Substitutions in a minibinder against cytochrome b-c1 complex subunit 6

The target is cytochrome b-c1 complex subunit 6 from Tylenchoidea.

Target sequence: MSEKKYEEGVDPITFFREQCALEKKAINLKEILETCNERVRANPDSGESCHMEMTDYVHFLDHCAMPKAFKHLK

Starting minibinder, 90 residues: SDAARERRRRRIALLISILALARELLEKLEAAKPSLDPRFIRLVLRWLDRKLDAAEELIEEIDRGRPGTPVVRRNRATVREYRERVAALA

A model of the two together, with the target as the first chain:
């Protein structure tokens, strides 16, 4: 796994979210979201949405990234 | 149905997790605001607004499935409180 060093001047939240996206859990949650998107696309009349799967993925990224962003600004 | 009940339960769990993270970040900002770069504070507050937006959408989905429950009322009150705390930090 390649790890980049944080550089001042960059949005630390976005930077660490990109690093967290490389974790196995993030990859798995993204696959679940993509599978849901494919299912909804195939059955648009079902009324199903992938909002929960999207929120779960984004929440993992933010939960991983926020403590790291705070560390680098103190 | 079993599928609907499971999806409701997962939405509630995710909502609770989102609000727990939001609470943690609010507490950190409130404690450290005098020593933090105001630009960083603005970025975190914008992120908090987006998380609270996501929480409100989850709350509305939960309420549509079973209207008028105590879990919905309590979590709406929590979001309202967190919005006020975000505004106070701005």
């Amino acid at each position: 796994m390649s790890e980049k060093k944080y550089e001042e001047g960059v949005d630390p939240i976005t930077f660490f979210r990109e690093q967290c996206a490389l974790e196995k859990k993030a990859i798995n949650l993204k696959e679940i979201l993509e599978t849901c998107n494919e299912r909804v696309r195939a059955n648009p009349d079902s009324g199903e949405s992938c909002h929960m799967e999207m929120t779960d993925y984004v929440h993992f990224l933010d939960h991983c990234a926020m403590p790291k962003a705070f560390k680098h600004l103190k | 149905s079993d599928a609907a009940r499971e999806r409701r339960r997962r939405r509630i769990a995710l909502l609770i997790s989102i609000l727990a993270l939001a609470r943690e970040l609010l507490e950190k900002l409130e404690a450290a605001k005098p020593s933090l770069d105001p630009r960083f504070i603005r970025l975190v507050l914008r992120w908090l607004d987006r998380k609270l937006d996501a929480a409100e959408e989850l709350i509305e989905e939960i309420d549509r499935g079973r209207p008028g429950t105590p879990v919905v009322r309590r979590n709406r009150a929590t979001v309202r409180e967190y919005r006020e705390r975000v505004a106070a930090l701005a």

All structures and binding changes here come from a model's predictions for each variant, and none has been measured.

The first mutant, I18Y, is expected to bind about as well as the starting design, which remains the working design. Position 18 lies in the binder's first helix. With either isoleucine or the bulkier tyrosine there, the binder cannot be placed reliably on the target, so there are no trustworthy contacts to compare.

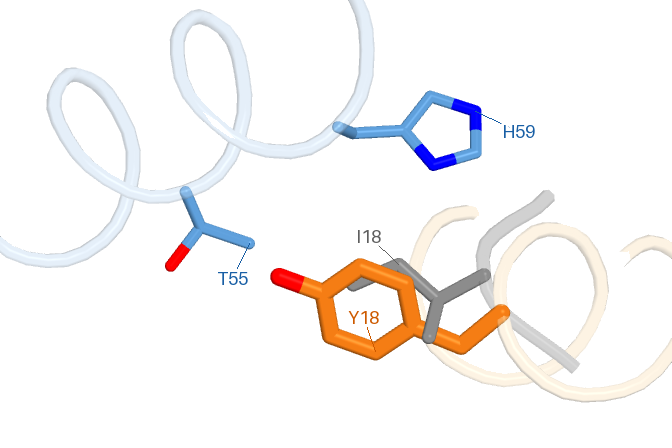
I18Y, with the old side chain in gray, the new one in orange, and target residues T55 and H59 in blue. These views use one predicted model apiece and draw its polar contacts as dashes; the text counts only contacts that most of the models share.

K51R, in the binder's second helix, leaves predicted binding essentially unchanged. The arginine is modelled against target V58 and D62 and forms a salt bridge with the latter. That is a sensible charge pairing, but it brings no overall advantage, and the lysine stays.

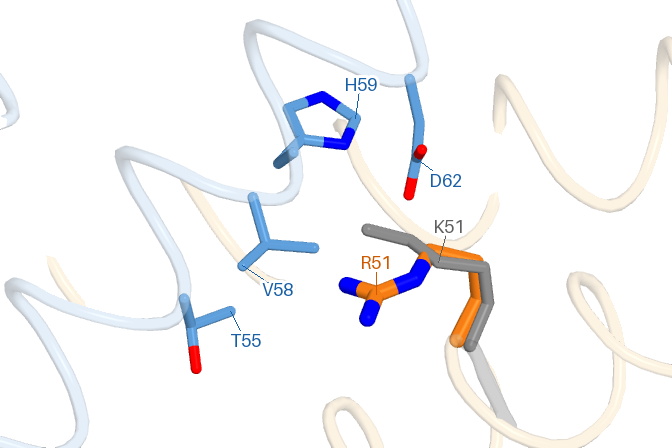
K51R with target residues T55, V58, H59 and D62.

I18V is expected to be a much stronger binder and becomes the working design. The complex now has a defined arrangement, with binder V18 resting against target H59. Valine is one carbon smaller than isoleucine, and the larger tyrosine does not help, so a reasonable inference is that this spot has room only for a compact side chain.

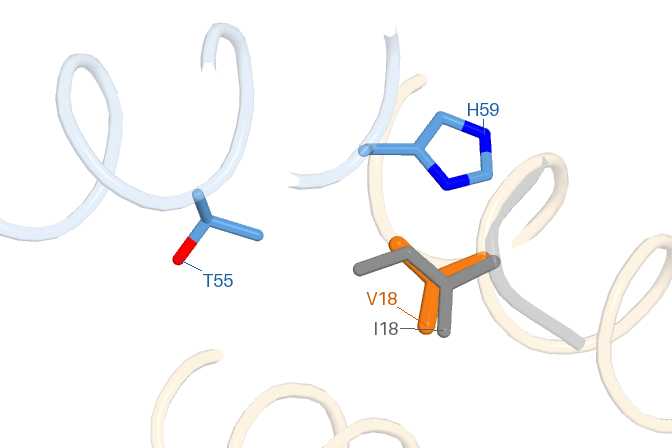
I18V beside target T55 and H59.

With R7Y in the first helix, the design is expected to be a far weaker binder. Binder R7 lies against target M52 and makes a salt bridge to target E53. Tyrosine has no positive charge to offer that glutamate, and the mutant's placement on the target becomes uncertain.

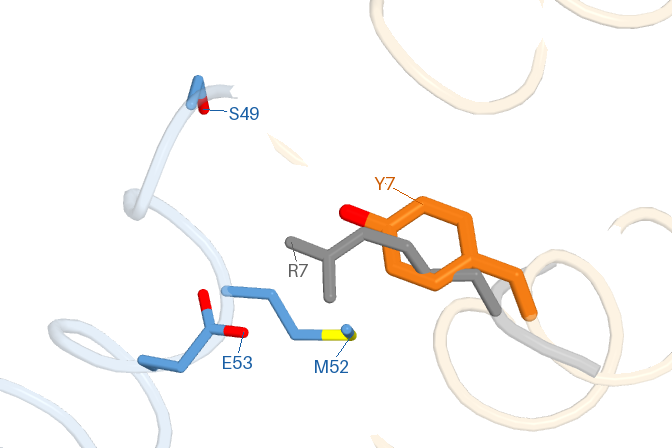
R7Y laid onto the working design's pose, with target S49, M52 and E53.

L25R, further along the same helix, sharply weakens predicted binding. The leucine makes a hydrophobic contact with target M66, whereas the arginine mutant has no dependable bound arrangement. A charged group is probably a poor match for this nonpolar patch.

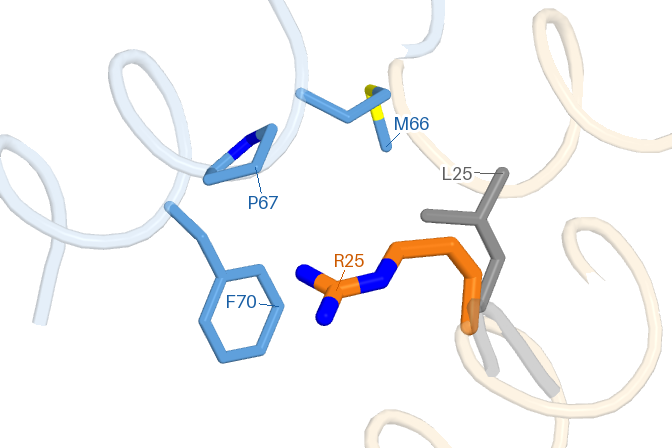
L25R with target M66, P67 and F70.

For K28F, also in the first helix, the expectation is a much weaker binder. Binder K28 lies against target F70. Pairing two aromatic rings might look attractive, but with phenylalanine here the model no longer settles on how the proteins meet.

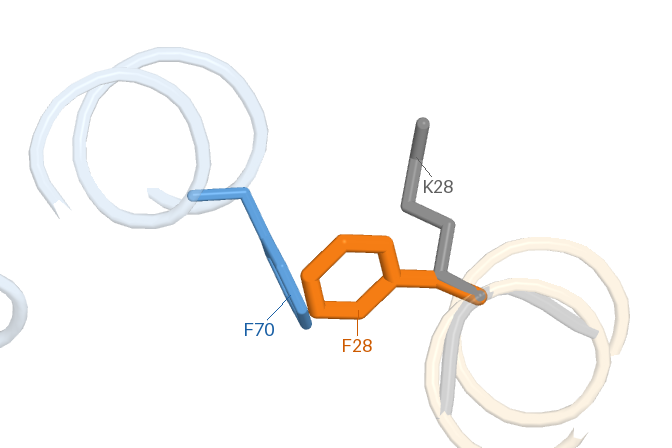
K28F superimposed on the working design's pose, beside target F70.

R7S is expected to be a far weaker binder. Serine keeps no consistent contact with the target, so the arginine's interactions with target M52 and E53 are gone. It is polar, but presumably lacks the reach and charge to serve the same purpose.

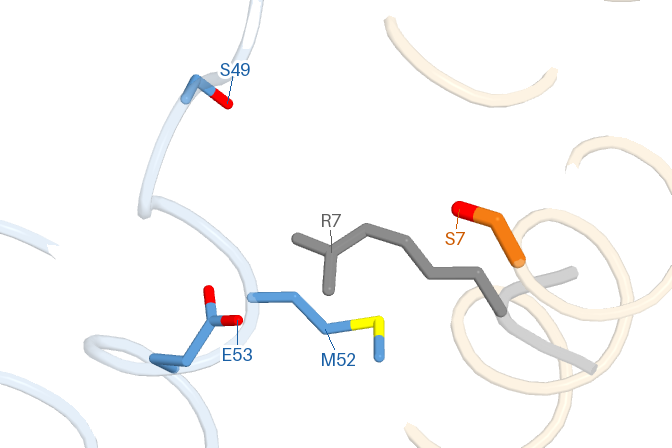
R7S and the target's S49, M52 and E53.

R7H brings a large drop in predicted binding, and the binder's position becomes unreliable. Histidine is shorter than arginine and mostly uncharged at neutral pH. Together with tyrosine and serine, it suggests that this position needs a long, positive side chain that can run past target M52 to E53.

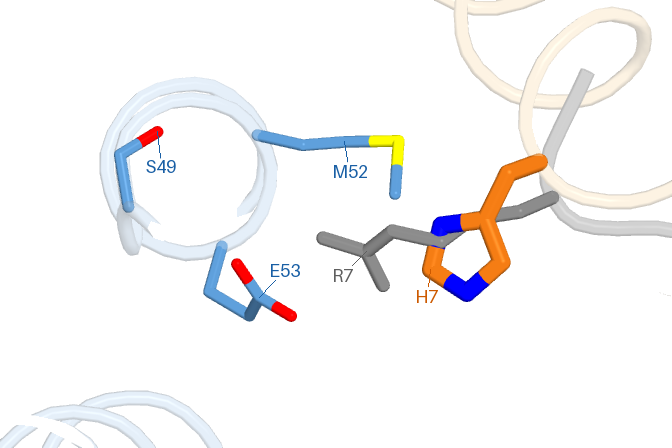
R7H shown with target residues S49, M52 and E53.

K51G is expected to make a much weaker binder. In the working design, binder K51 hydrogen-bonds to target H59 and forms a salt bridge with target D62, while glycine holds no lasting contact. Glycine may also loosen the second helix. The neutral result for arginine fits a preference for positive charge, although that comparison precedes I18V.

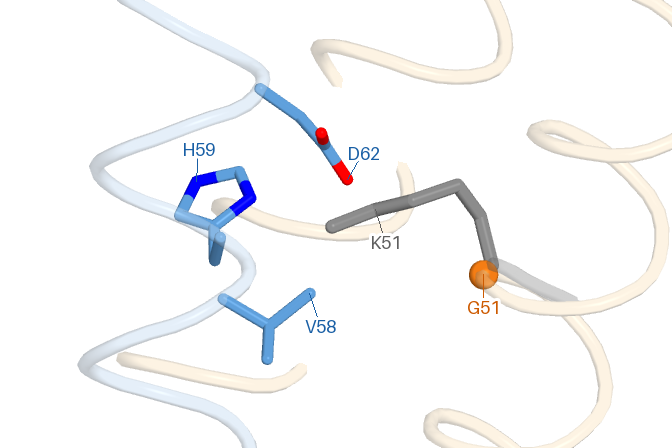
K51G with target V58, H59 and D62.

A54M, in the second helix, is expected to be a weaker binder. The alanine only grazes target H51 and T55, and methionine makes fuller contact with target T55 and V58. On the other helix, however, binder L14 loses its contacts with target M52 and D56. The extra bulk may shift the binder enough to cost more than it gains locally.

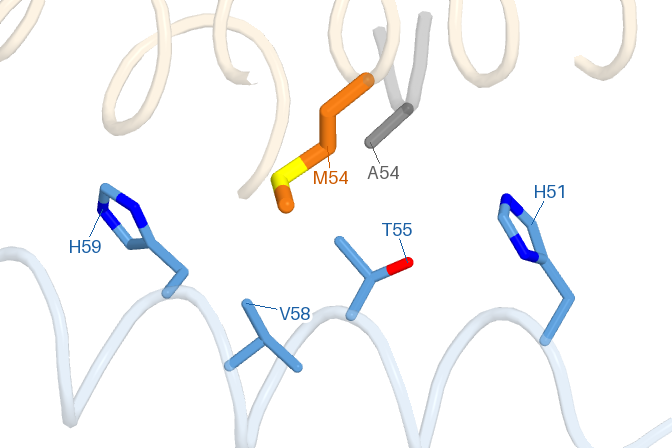
A54M among target residues H51, T55, V58 and H59.

Predicted binding falls steeply with K28M. Methionine is long and flexible like lysine, and it still touches target F70, so the contacts do not explain the loss. The lysine's charge may matter in a way they do not reveal.

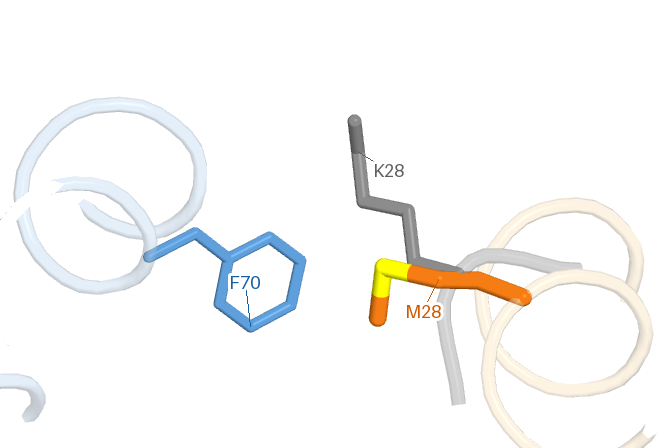
K28M next to target F70.

W47F, in the second helix, is expected to give a weaker binder. The tryptophan spans target I13, R17, D62 and M66, and phenylalanine keeps all of these except R17. Elsewhere, binder L21 loses target H63 and binder F40 loses target I13. The larger ring system seems to fill this site better and may help seat the residues around it.

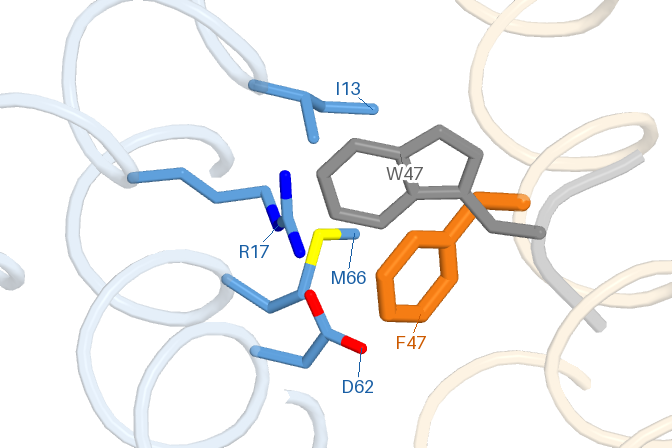
W47F with target I13, R17, D62 and M66.

K28W is expected to be a far weaker binder. Where lysine rests on target F70, the tryptophan mutant yields no reliable complex. Crowding is possible, but size alone would not account for the result with methionine.

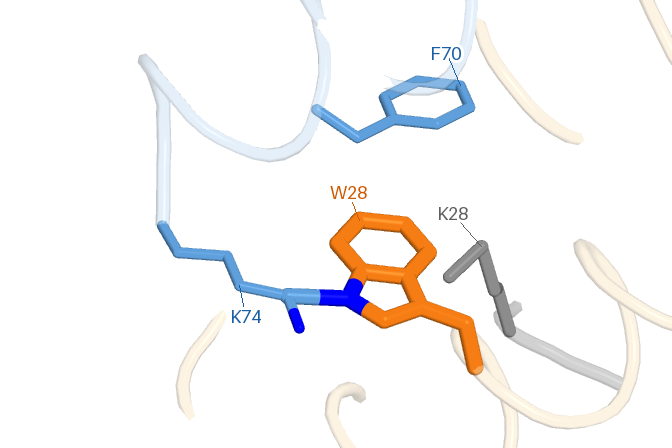
K28W with the target's F70 and K74.

With F40S, near the start of the second helix, the design is expected to be a much stronger binder, and the working design becomes I18V+F40S. The phenylalanine contacts target P12, I13, F70 and L73. Serine keeps only L73 from that group, but adds a hydrogen bond to the backbone of target K74.

The effects spread: binder L21, E24 and K28 all gain contact with target M66, while binder L14, L29 and W47 lose target M52, F70 and R17, respectively. A small polar residue plausibly lets the binder settle differently against the end of the target chain, though the hydrogen bond's contribution cannot be separated from that of the rearrangement.

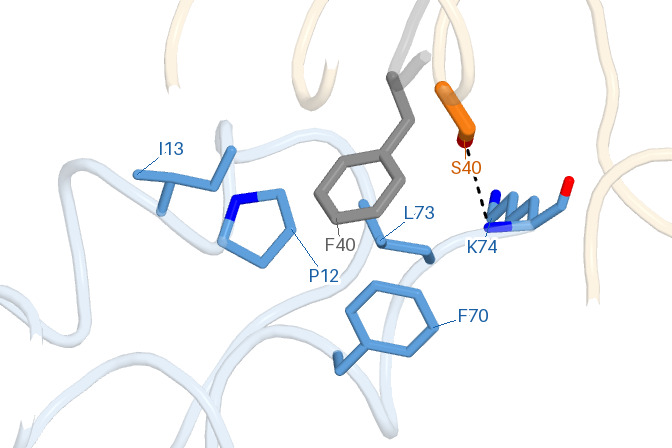
F40S with target P12, I13, F70, L73 and K74.

K28Y on this background is expected to be a much weaker binder. The lysine now touches both M66 and F70 of the target, and with tyrosine the docking is uncertain. Every replacement tried here removes the positive charge and adds hydrophobic surface, either of which could be the common cause.

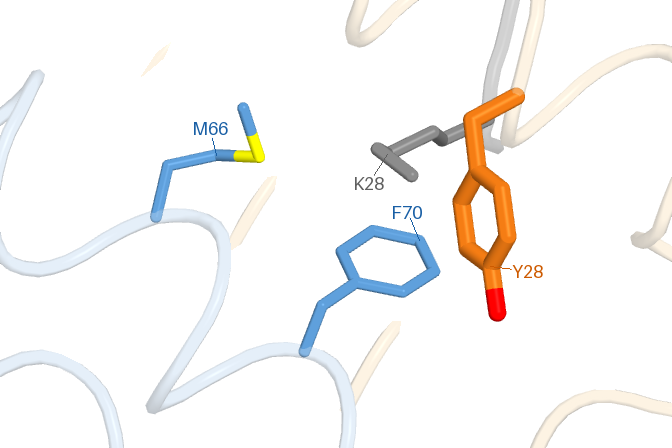
K28Y laid over the working design's pose, with target M66 and F70.

L25F is expected to be a stronger binder and is kept. Leucine reaches only target M66, whereas phenylalanine covers target M66, P67 and F70. Binder L21, E24 and K28 give up their contacts with M66, but the ring's broader coverage apparently outweighs that. Set beside L25R, this points to a preference for a large nonpolar side chain.

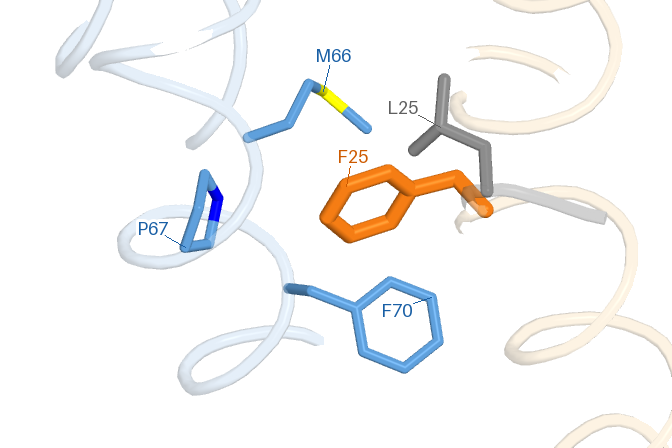
L25F against target M66, P67 and F70.

The best design overall is I18V+L25F+F40S. It has a confidently modelled interface and is expected to be a far stronger binder than the starting design.

Final sequence: SDAARERRRRRIALLISVLALAREFLEKLEAAKPSLDPRSIRLVLRWLDRKLDAAEELIEEIDRGRPGTPVVRRNRATVREYRERVAALA

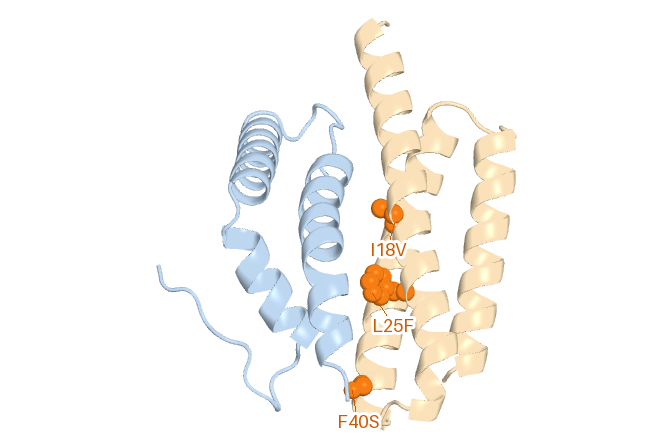
The whole final complex, with the target in pale blue, the binder in pale orange, and the side chains that differ from the start as orange spheres.

For this target, the predictions favor a pair of binder helices that bring positive charges to its acidic residues and hydrophobic side chains to its nonpolar patches. Binder R7, R10 and K51 form salt bridges with target E53, D56 and D62, respectively, and the mutants support keeping arginine at 7 and a positive residue at 51. The preferred hydrophobic size depends on the site: a compact valine at binder position 18 against target H59, phenylalanine at 25 across target M66, P67 and F70, and tryptophan at 47, which in the final design also hydrogen-bonds to target D62. Lysine is preferred at binder position 28, beside target F70, and serine at 40, where it can bond to the target's backbone.

Binder L14, S17 and L21 also gather around target H59, and binder E57 and E61 hydrogen-bond to target H51, but no mutant tests these positions. The predictions argue against removing the charge at binder positions 7, 28 or 51, putting arginine at 25, shrinking the ring at 47, or using bulky side chains at 18, 40 or 54. They also favor judging a side chain by the whole interface, since one that touches more of the target can still give weaker predicted binding.